A nanobody against a bacterial DUF1841 family protein

The surface this binder covers on its target, a bacterial DUF1841 family protein, combines a largely hydrophobic patch of helices with neighbouring loops, one of them acidic. All structures and binding outcomes here come from computation, and none from a laboratory measurement.

Target: MSDSKKRNPQKPYKGVSSALVEGEHSPALQAVLLEAVDNQIAHLNPPEVKATFDRLRSEGFSEEDARRLIGAILVSEVFDILKNDEPYNEARYVAALNRLPKMPWD

Starting nanobody: DVQLQASGGGSVQAGGSLRLSCVASQNISGIKNVGWYRQVPGSQRERVALILLDMTFYAGSVEGRFTISRDNAKNSIYLQMNNLKPEDSAVYYCRAKDENDYWGQGTQVTVSS

This is the structural model for those sequences.
Amino acid sequence: MSDSKKRNPQKPYKGVSSALVEGEHSPALQAVLLEAVDNQIAHLNPPEVKATFDRLRSEGFSEEDARRLIGAILVSEVFDILKNDEPYNEARYVAALNRLPKMPWD
Amino acid sequence: DVQLQASGGGSVQAGGSLRLSCVASQNISGIKNVGWYRQVPGSQRERVALILLDMTFYAGSVEGRFTISRDNAKNSIYLQMNNLKPEDSAVYYCRAKDENDYWGQGTQVTVSS
Repeated sequence: MSDSKKRNPQKPYKGVSSALVEGEHSPALQAVLLEAVDNQIAHLNPPEVKATFDRLRSEGFSEEDARRLIGAILVSEVFDILKNDEPYNEARYVAALNRLPKMPWD
Repeated sequence: DVQLQASGGGSVQAGGSLRLSCVASQNISGIKNVGWYRQVPGSQRERVALILLDMTFYAGSVEGRFTISRDNAKNSIYLQMNNLKPEDSAVYYCRAKDENDYWGQGTQVTVSS
């Protein structure tokens, strides 16, 4: 296995976040995304986030994995919004949530 | 049509603080993409702070010093700017974006050494 951080095949979302906001990268961005998922669940906004979380849990995913799957969809939507200067498209977000654990790029 | 009115700019010495306010003419609580941008003459407008889908994002140059917030009851977006530096001098614009793109008129911030 890779012996140093320079051999890590995982890539941060460096071009997306840093180019658009010059904000946090990998670990801080992940924390922001997971907090946003928790807030969406708690406030039912949109309500489909909690419904998806509950469905994934019933399908055998851990709480952490369910949150990370939803977070992956959320970051994809945020990237499109920021890169293309688009409005938020709730229908697209909900459609992607409904397909989980299948990702939009699969 | 939503109109945004930005205020709270002014002159301050380095290390000081300012609070920018942006008041919308209509209810904007449903707009998920709101923020503050700044522009120095001769440069492109740069993103400073955003609230997008309940997430906050900051430019690296302002993180830890600036805080964006919104108050939906007052149809307002705020930028608290602490520990100001001369390089923060710019015209600051608020923005709210849904299918339409609403910009405030700008408020000047000048930070002297």

Residues are numbered sequentially along each chain, without an antibody numbering scheme. Each trial makes one swap in the incumbent, the best design so far.

1. Would asparagine 33 to glutamine be a step backward for this binder? Prediction: yes, binding worsens. In the binder's CDR1, Asn33 only grazes the target's Ile81 and Glu86. Glutamine offers the same amide on a longer stalk, but the variant has no reliable pose, so its contacts cannot explain the loss. The starting design stays.

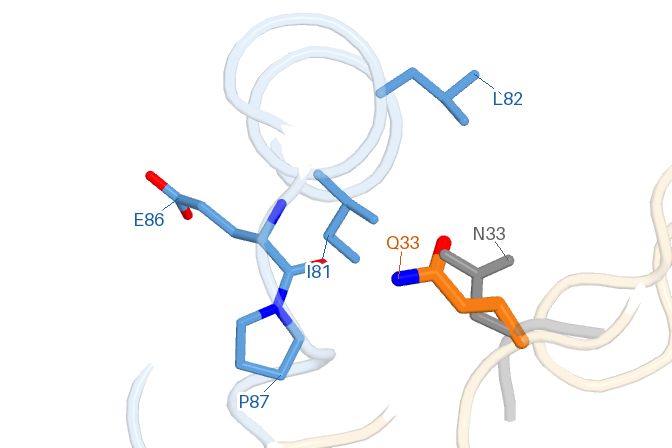
Asparagine 33 to glutamine, overlaid on the incumbent's pose near Ile81, Leu82, Glu86 and Pro87, with the old side chain gray, the new one orange and target residues blue. Here and below, any dashes link polar atoms that lie close in one sampled model; some don't hold up in repeat predictions, and the text doesn't count them.

2. Statement: leucine 53 to phenylalanine would impair recognition of the target. True? Prediction: true, recognition would be impaired. Leu53, in CDR2, rests against the target's Leu74 and Tyr88. With phenylalanine the binder cannot be placed with confidence, perhaps because a broad, rigid ring fits this spot poorly. Leucine stays.

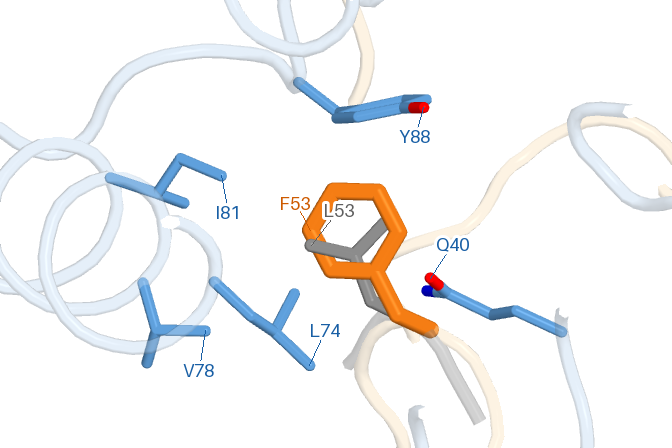
Leucine 53 to phenylalanine, overlaid on the incumbent's pose near the target's Leu74, Val78 and Tyr88.

3. Compare the aspartate 54 to isoleucine variant with the incumbent: which binds the target more tightly? Prediction: the incumbent does. Asp54, in CDR2, merely brushes the target's Gln40, and the variant's placement is uncertain. So faint a contact does not account for the decline, though aspartate may help shape the binder's loop. The swap is dropped.

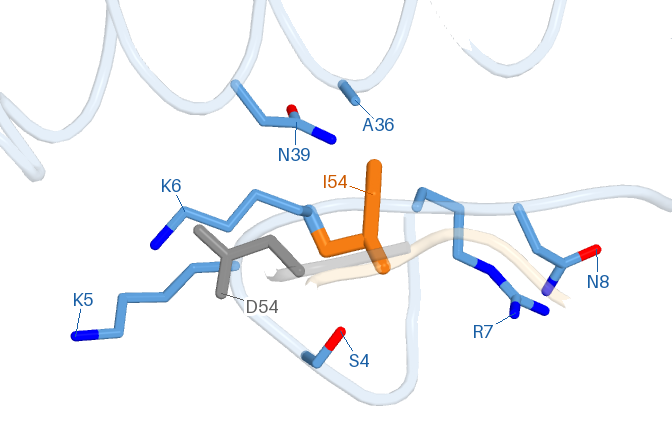
Aspartate 54 to isoleucine, with the target's Ser4 to Asn8, Ala36 and Asn39.

4. Is binding impaired by lysine 97 to leucine? Prediction: not at all; it is greatly enhanced. In CDR3, Lys97 lies against the target's Asp85 and Glu86 without forming a salt bridge. Leu97 instead meets Glu86 and Pro87, whose ring plausibly suits a nonpolar neighbour.

The pose shifts as well. The binder's Asn33 and Thr56 gain hydrogen bonds to the backbones of the target's Glu86 and Tyr13, respectively, and its Arg47 settles against the target's Leu82. Its Lys32 loses a hydrogen bond to the target's Asn45. The benefit may therefore extend well beyond the swapped residue. This variant becomes the incumbent.

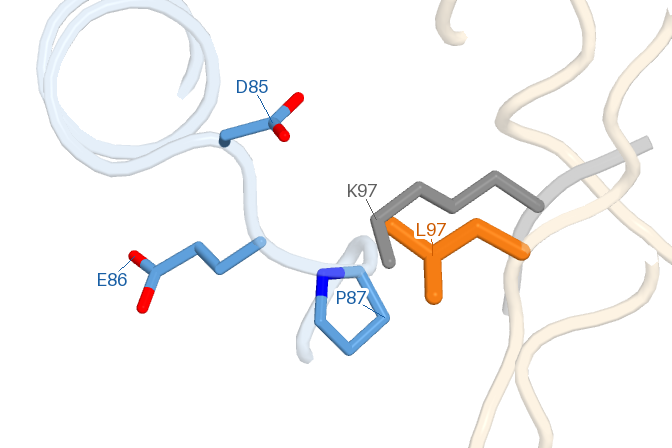
Lysine 97 to leucine, with the target's Asp85, Glu86 and Pro87.

5. With Leu97 in place, what does asparagine 33 to glutamine do to the binder's affinity? Prediction: nothing meaningful; affinity holds steady. Gln33 keeps the hydrogen bond to the target's Glu86 backbone, adds one to the Tyr88 backbone and touches Pro87. The binder's Lys32 gains a hydrogen bond to Asn45 and a salt bridge with Glu90, and its Tyr37 leans on Asp85.

These gains may be offset, since the binder's Thr56 loses its bond to Tyr13 and its Leu97 leaves Glu86. A swap that hurt in trial 1 is neutral here, so its effect depends on the rest of the design. Asn33 stays.

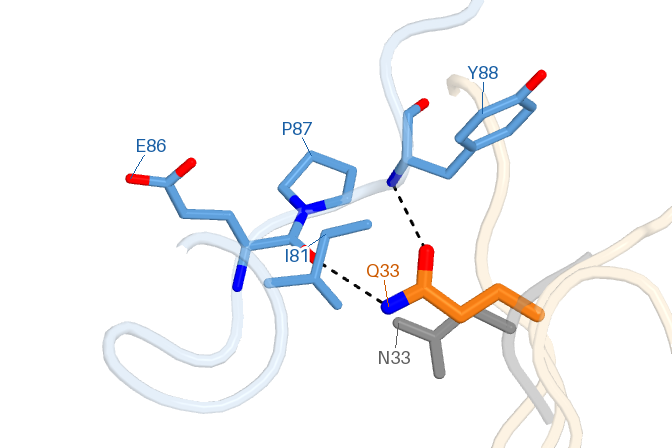
Asparagine 33 to glutamine, with the target's Ile81, Glu86, Pro87 and Tyr88.

6. Would tyrosine 58 to glutamine be a step backward? Prediction: no, more like standing still. Tyr58, in CDR2, lies against the target's Gly15. Gln58 instead hydrogen-bonds to the target's Ser18 through its own backbone, while the binder's Thr56 loses its bond to Tyr13. The aromatic ring seems dispensable, but with no gain the incumbent stands.

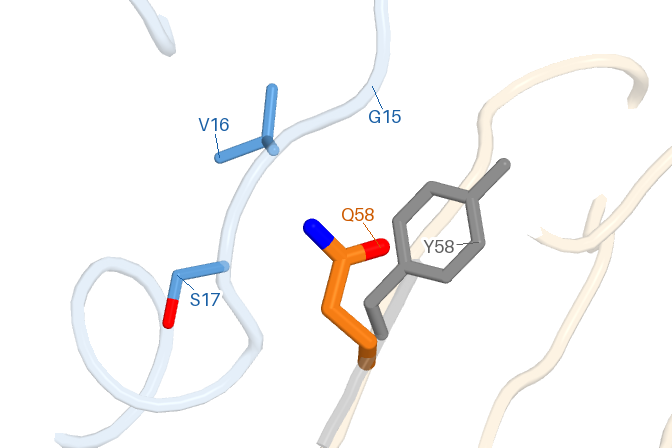
Tyrosine 58 to glutamine, with the target's Gly15, Val16 and Ser17.

7. Statement: leucine 53 to alanine would impair recognition of the target. True? Prediction: true, and severely. In the incumbent, Leu53 sits against the target's Tyr88. Alanine's methyl group is probably too short to fill that space, and no dependable pose emerges. Together with trial 2, this suggests that the site wants a medium-sized hydrophobic side chain. Leucine stays.

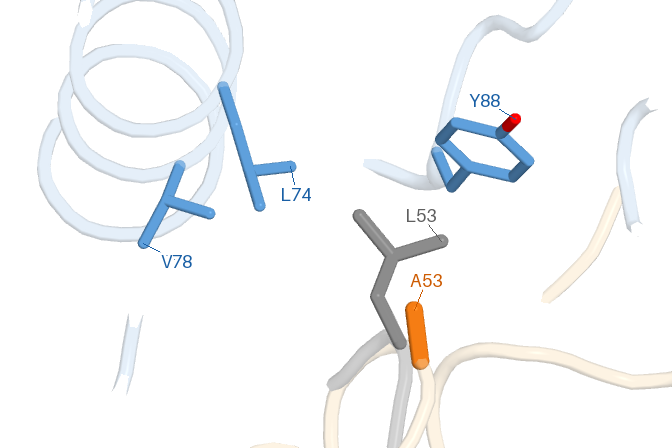
Leucine 53 to alanine, overlaid on the incumbent's pose near the target's Leu74, Val78 and Tyr88.

8. Compare the methionine 55 to leucine variant with the incumbent: which binds more tightly? Prediction: neither; they look equivalent. Met55, in CDR2, nestles among the target's helical residues Val32, Leu33, Ala36 and Leu74, while the shorter Leu55 reaches only Val32 and Ala36. The pose shifts, separating the binder's Arg47 from Leu82 and breaking its Thr56 bond to Tyr13. The patch apparently accepts either hydrophobic side chain, and methionine is kept.

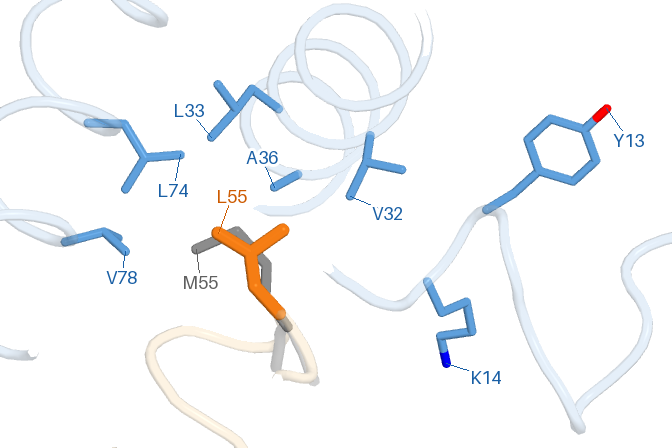
Methionine 55 to leucine, with the target's Val32, Leu33, Ala36 and Leu74.

9. Is binding impaired by arginine 95 to isoleucine? Prediction: yes, heavily impaired. Arg95, in CDR3, forms a salt bridge with the target's Asp85. Isoleucine has neither the charge nor the reach to replace it, which likely explains why the variant finds no convincing position on the target. Arginine stays.

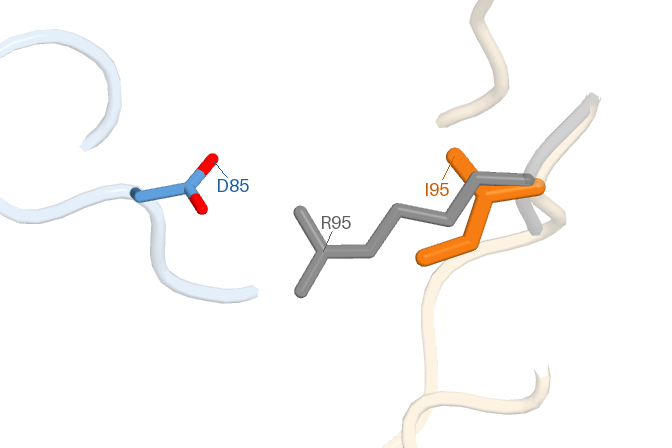
Arginine 95 to isoleucine, overlaid on the incumbent's pose beside the target's Asp85.

10. What does arginine 95 to glutamate do to affinity? Prediction: lowers it sharply. The swap replaces the positive partner of the target's Asp85 with a negative one, and again the pose is unresolved. Repulsion may contribute, but uncharged isoleucine also fares very poorly, so the lost salt bridge is the simpler explanation. The swap is dropped.

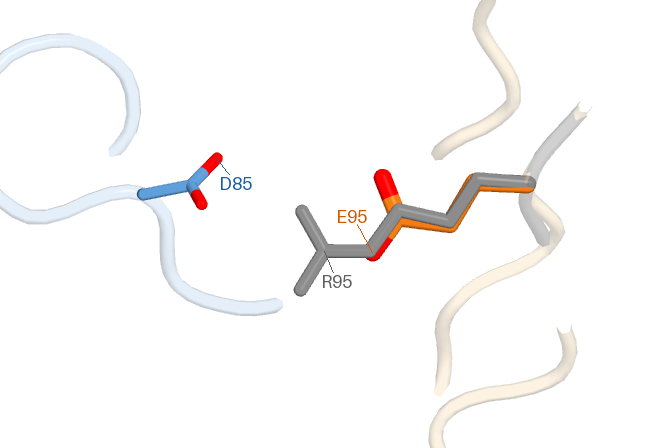
Arginine 95 to glutamate, overlaid on the incumbent's pose beside the target's Asp85.

11. Would leucine 97 to isoleucine be a step backward? Prediction: yes, binding worsens greatly. Leu97 fits against the target's Glu86 and Pro87, whereas the isoleucine variant has no trustworthy pose. The two side chains are equal in size and similarly hydrophobic, but isoleucine branches closer to the backbone, so shape appears to matter here. Leucine stays.

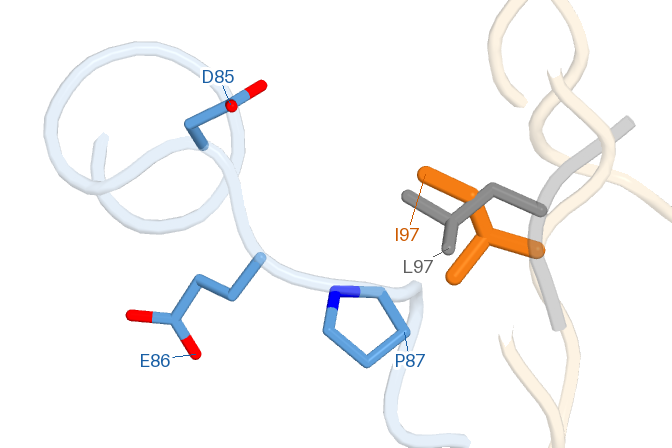
Leucine 97 to isoleucine, with the target's Asp85, Glu86 and Pro87.

12. Statement: threonine 56 to leucine would impair recognition of the target. True? Prediction: not true; recognition would improve. Thr56, in CDR2, touches the target's Pro12 and hydrogen-bonds to the backbones of Tyr13, Gly15 and Val16. Leu56 makes no lasting target contact, and the binder's Met55 loses touch with Leu33.

These losses do not explain the improvement, though they suggest that holding this target loop is unnecessary. The variant, carrying Leu56 and Leu97, becomes the incumbent.

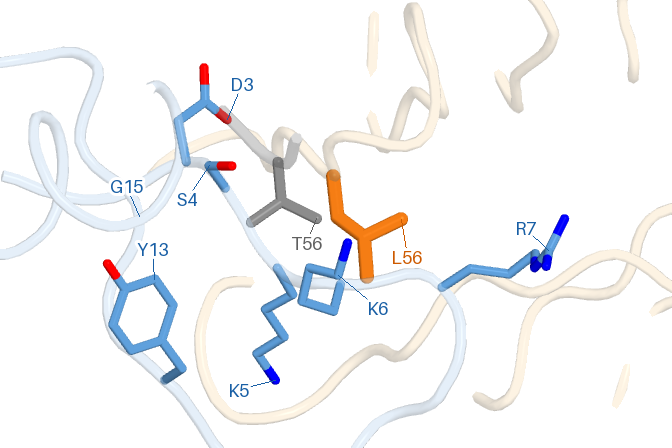
Threonine 56 to leucine, with the target's Asp3 to Arg7, Tyr13 and Gly15.

13. Compare the leucine 97 to phenylalanine variant with the incumbent: which binds more tightly? Prediction: the incumbent, by a wide margin. Leucine's fit against the target's Glu86 and Pro87 gives way to an uncertain placement of the whole binder. The ring may be too bulky or rigid to lie along this loop. The swap is dropped.

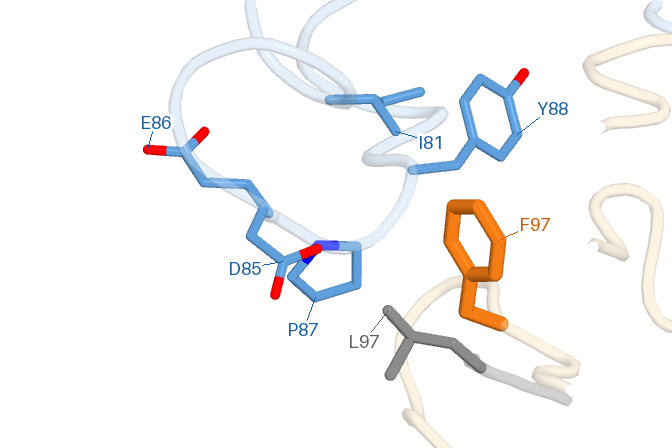
Leucine 97 to phenylalanine, with the target's Ile81 and Asp85 to Tyr88.

14. Is binding impaired by leucine 97 to methionine? Prediction: yes, impaired. Met97 keeps the contacts with the target's Glu86 and Pro87 and adds Asp85, while the binder's Met55 regains Leu33. Touching more residues does not help. Flexible methionine may adapt better than isoleucine or phenylalanine while still fitting less snugly than leucine, which stays.

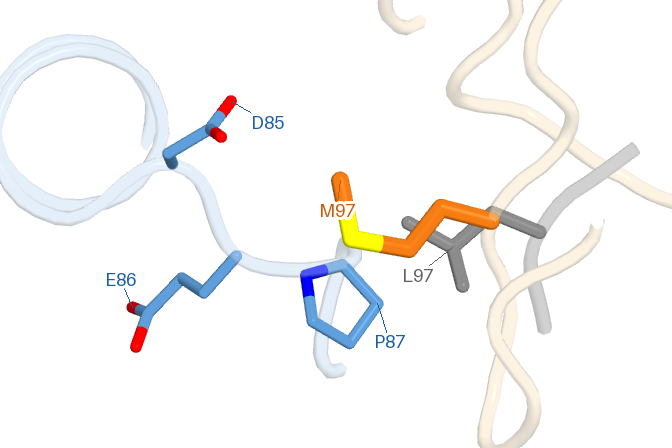
Leucine 97 to methionine, with the target's Asp85, Glu86 and Pro87.

15. What does lysine 32 to arginine do to affinity? Prediction: lowers it substantially. Lys32, in CDR1, rests on the target's Tyr88. Arg32 keeps that contact and the positive charge and adds a hydrogen bond to the target's Asn45, while the binder's Met55 regains Leu33. Nothing in these contacts accounts for the drop. Lysine stays.

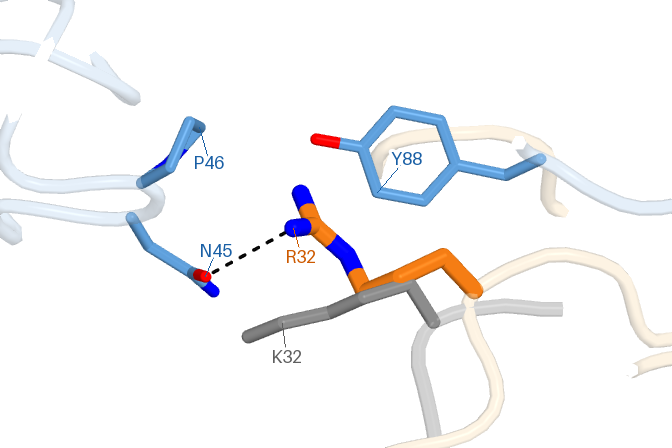
Lysine 32 to arginine, with the target's Asn45, Pro46 and Tyr88.

16. With Leu56 and Leu97 in place, would leucine 53 to phenylalanine be a step backward? Prediction: yes, binding worsens greatly. Phe53 touches the target's Tyr88 as leucine does, but the pose shifts: the binder's Met55 picks up Val78, and its Leu52 loses Leu82. The larger ring may push CDR2 out of its preferred seat, which would also fit trial 2. The incumbent stands.

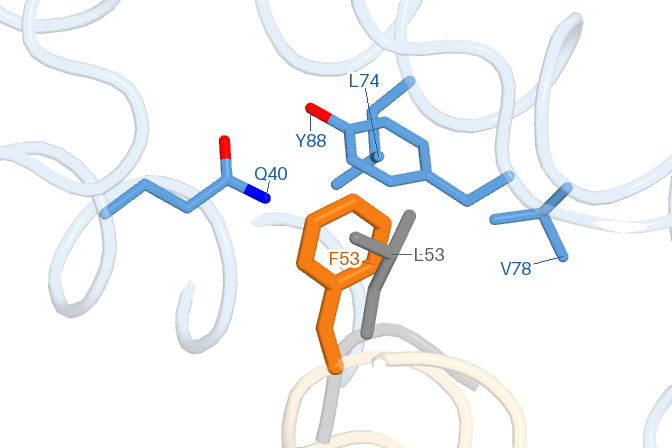
Leucine 53 to phenylalanine, with the target's Gln40, Leu74, Val78 and Tyr88.

The best design overall comes from trial 12 and carries two swaps, lysine 97 to leucine and threonine 56 to leucine. It is predicted to bind far better than the starting design, with a confidently modelled interface.

Final nanobody: DVQLQASGGGSVQAGGSLRLSCVASQNISGIKNVGWYRQVPGSQRERVALILLDMLFYAGSVEGRFTISRDNAKNSIYLQMNNLKPEDSAVYYCRALDENDYWGQGTQVTVSS

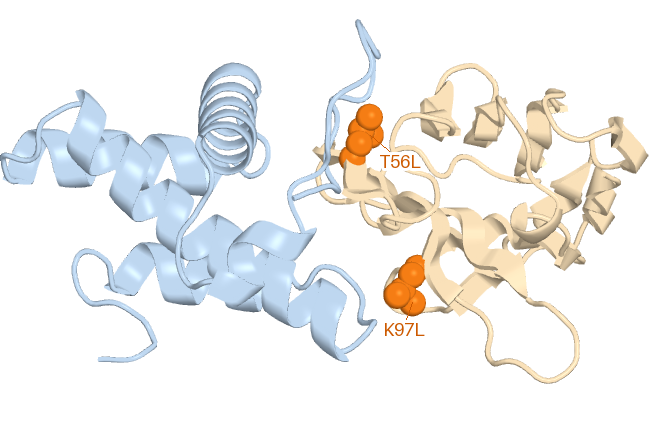
The final complex, with the target pale blue, the binder pale orange and the side chains that differ from the start as orange spheres.

What does this target want from a binder? On its helices, the predictions favor hydrophobic side chains. The binder's Leu52 and Phe57, neither of them varied, cover Val78 and Leu82, with Leu52 also reaching Ile81. Its Met55 meets Val32, Ala36 and Leu74, and leucine serves about as well there.

Along the target's loop from Asp85 to Tyr88, the predictions favor both charge pairing and close fit. Asp85 takes a salt bridge from the binder's Arg95, supported by another from framework Arg47 and a hydrogen bond from framework Tyr37. The binder's Asn33 bonds to the Glu86 backbone, its Leu97 lies against Glu86 and Pro87, and its Leu53 and Lys32 rest on Tyr88. Away from this loop, leucine is favored over threonine at binder position 56, although it makes no steady contact.

In the binder, the predictions argue against giving up Arg95, and against lysine, isoleucine, phenylalanine or methionine at 97, alanine or phenylalanine at 53, arginine at 32 and isoleucine at 54. Extra contacts alone are no sign of tighter predicted binding.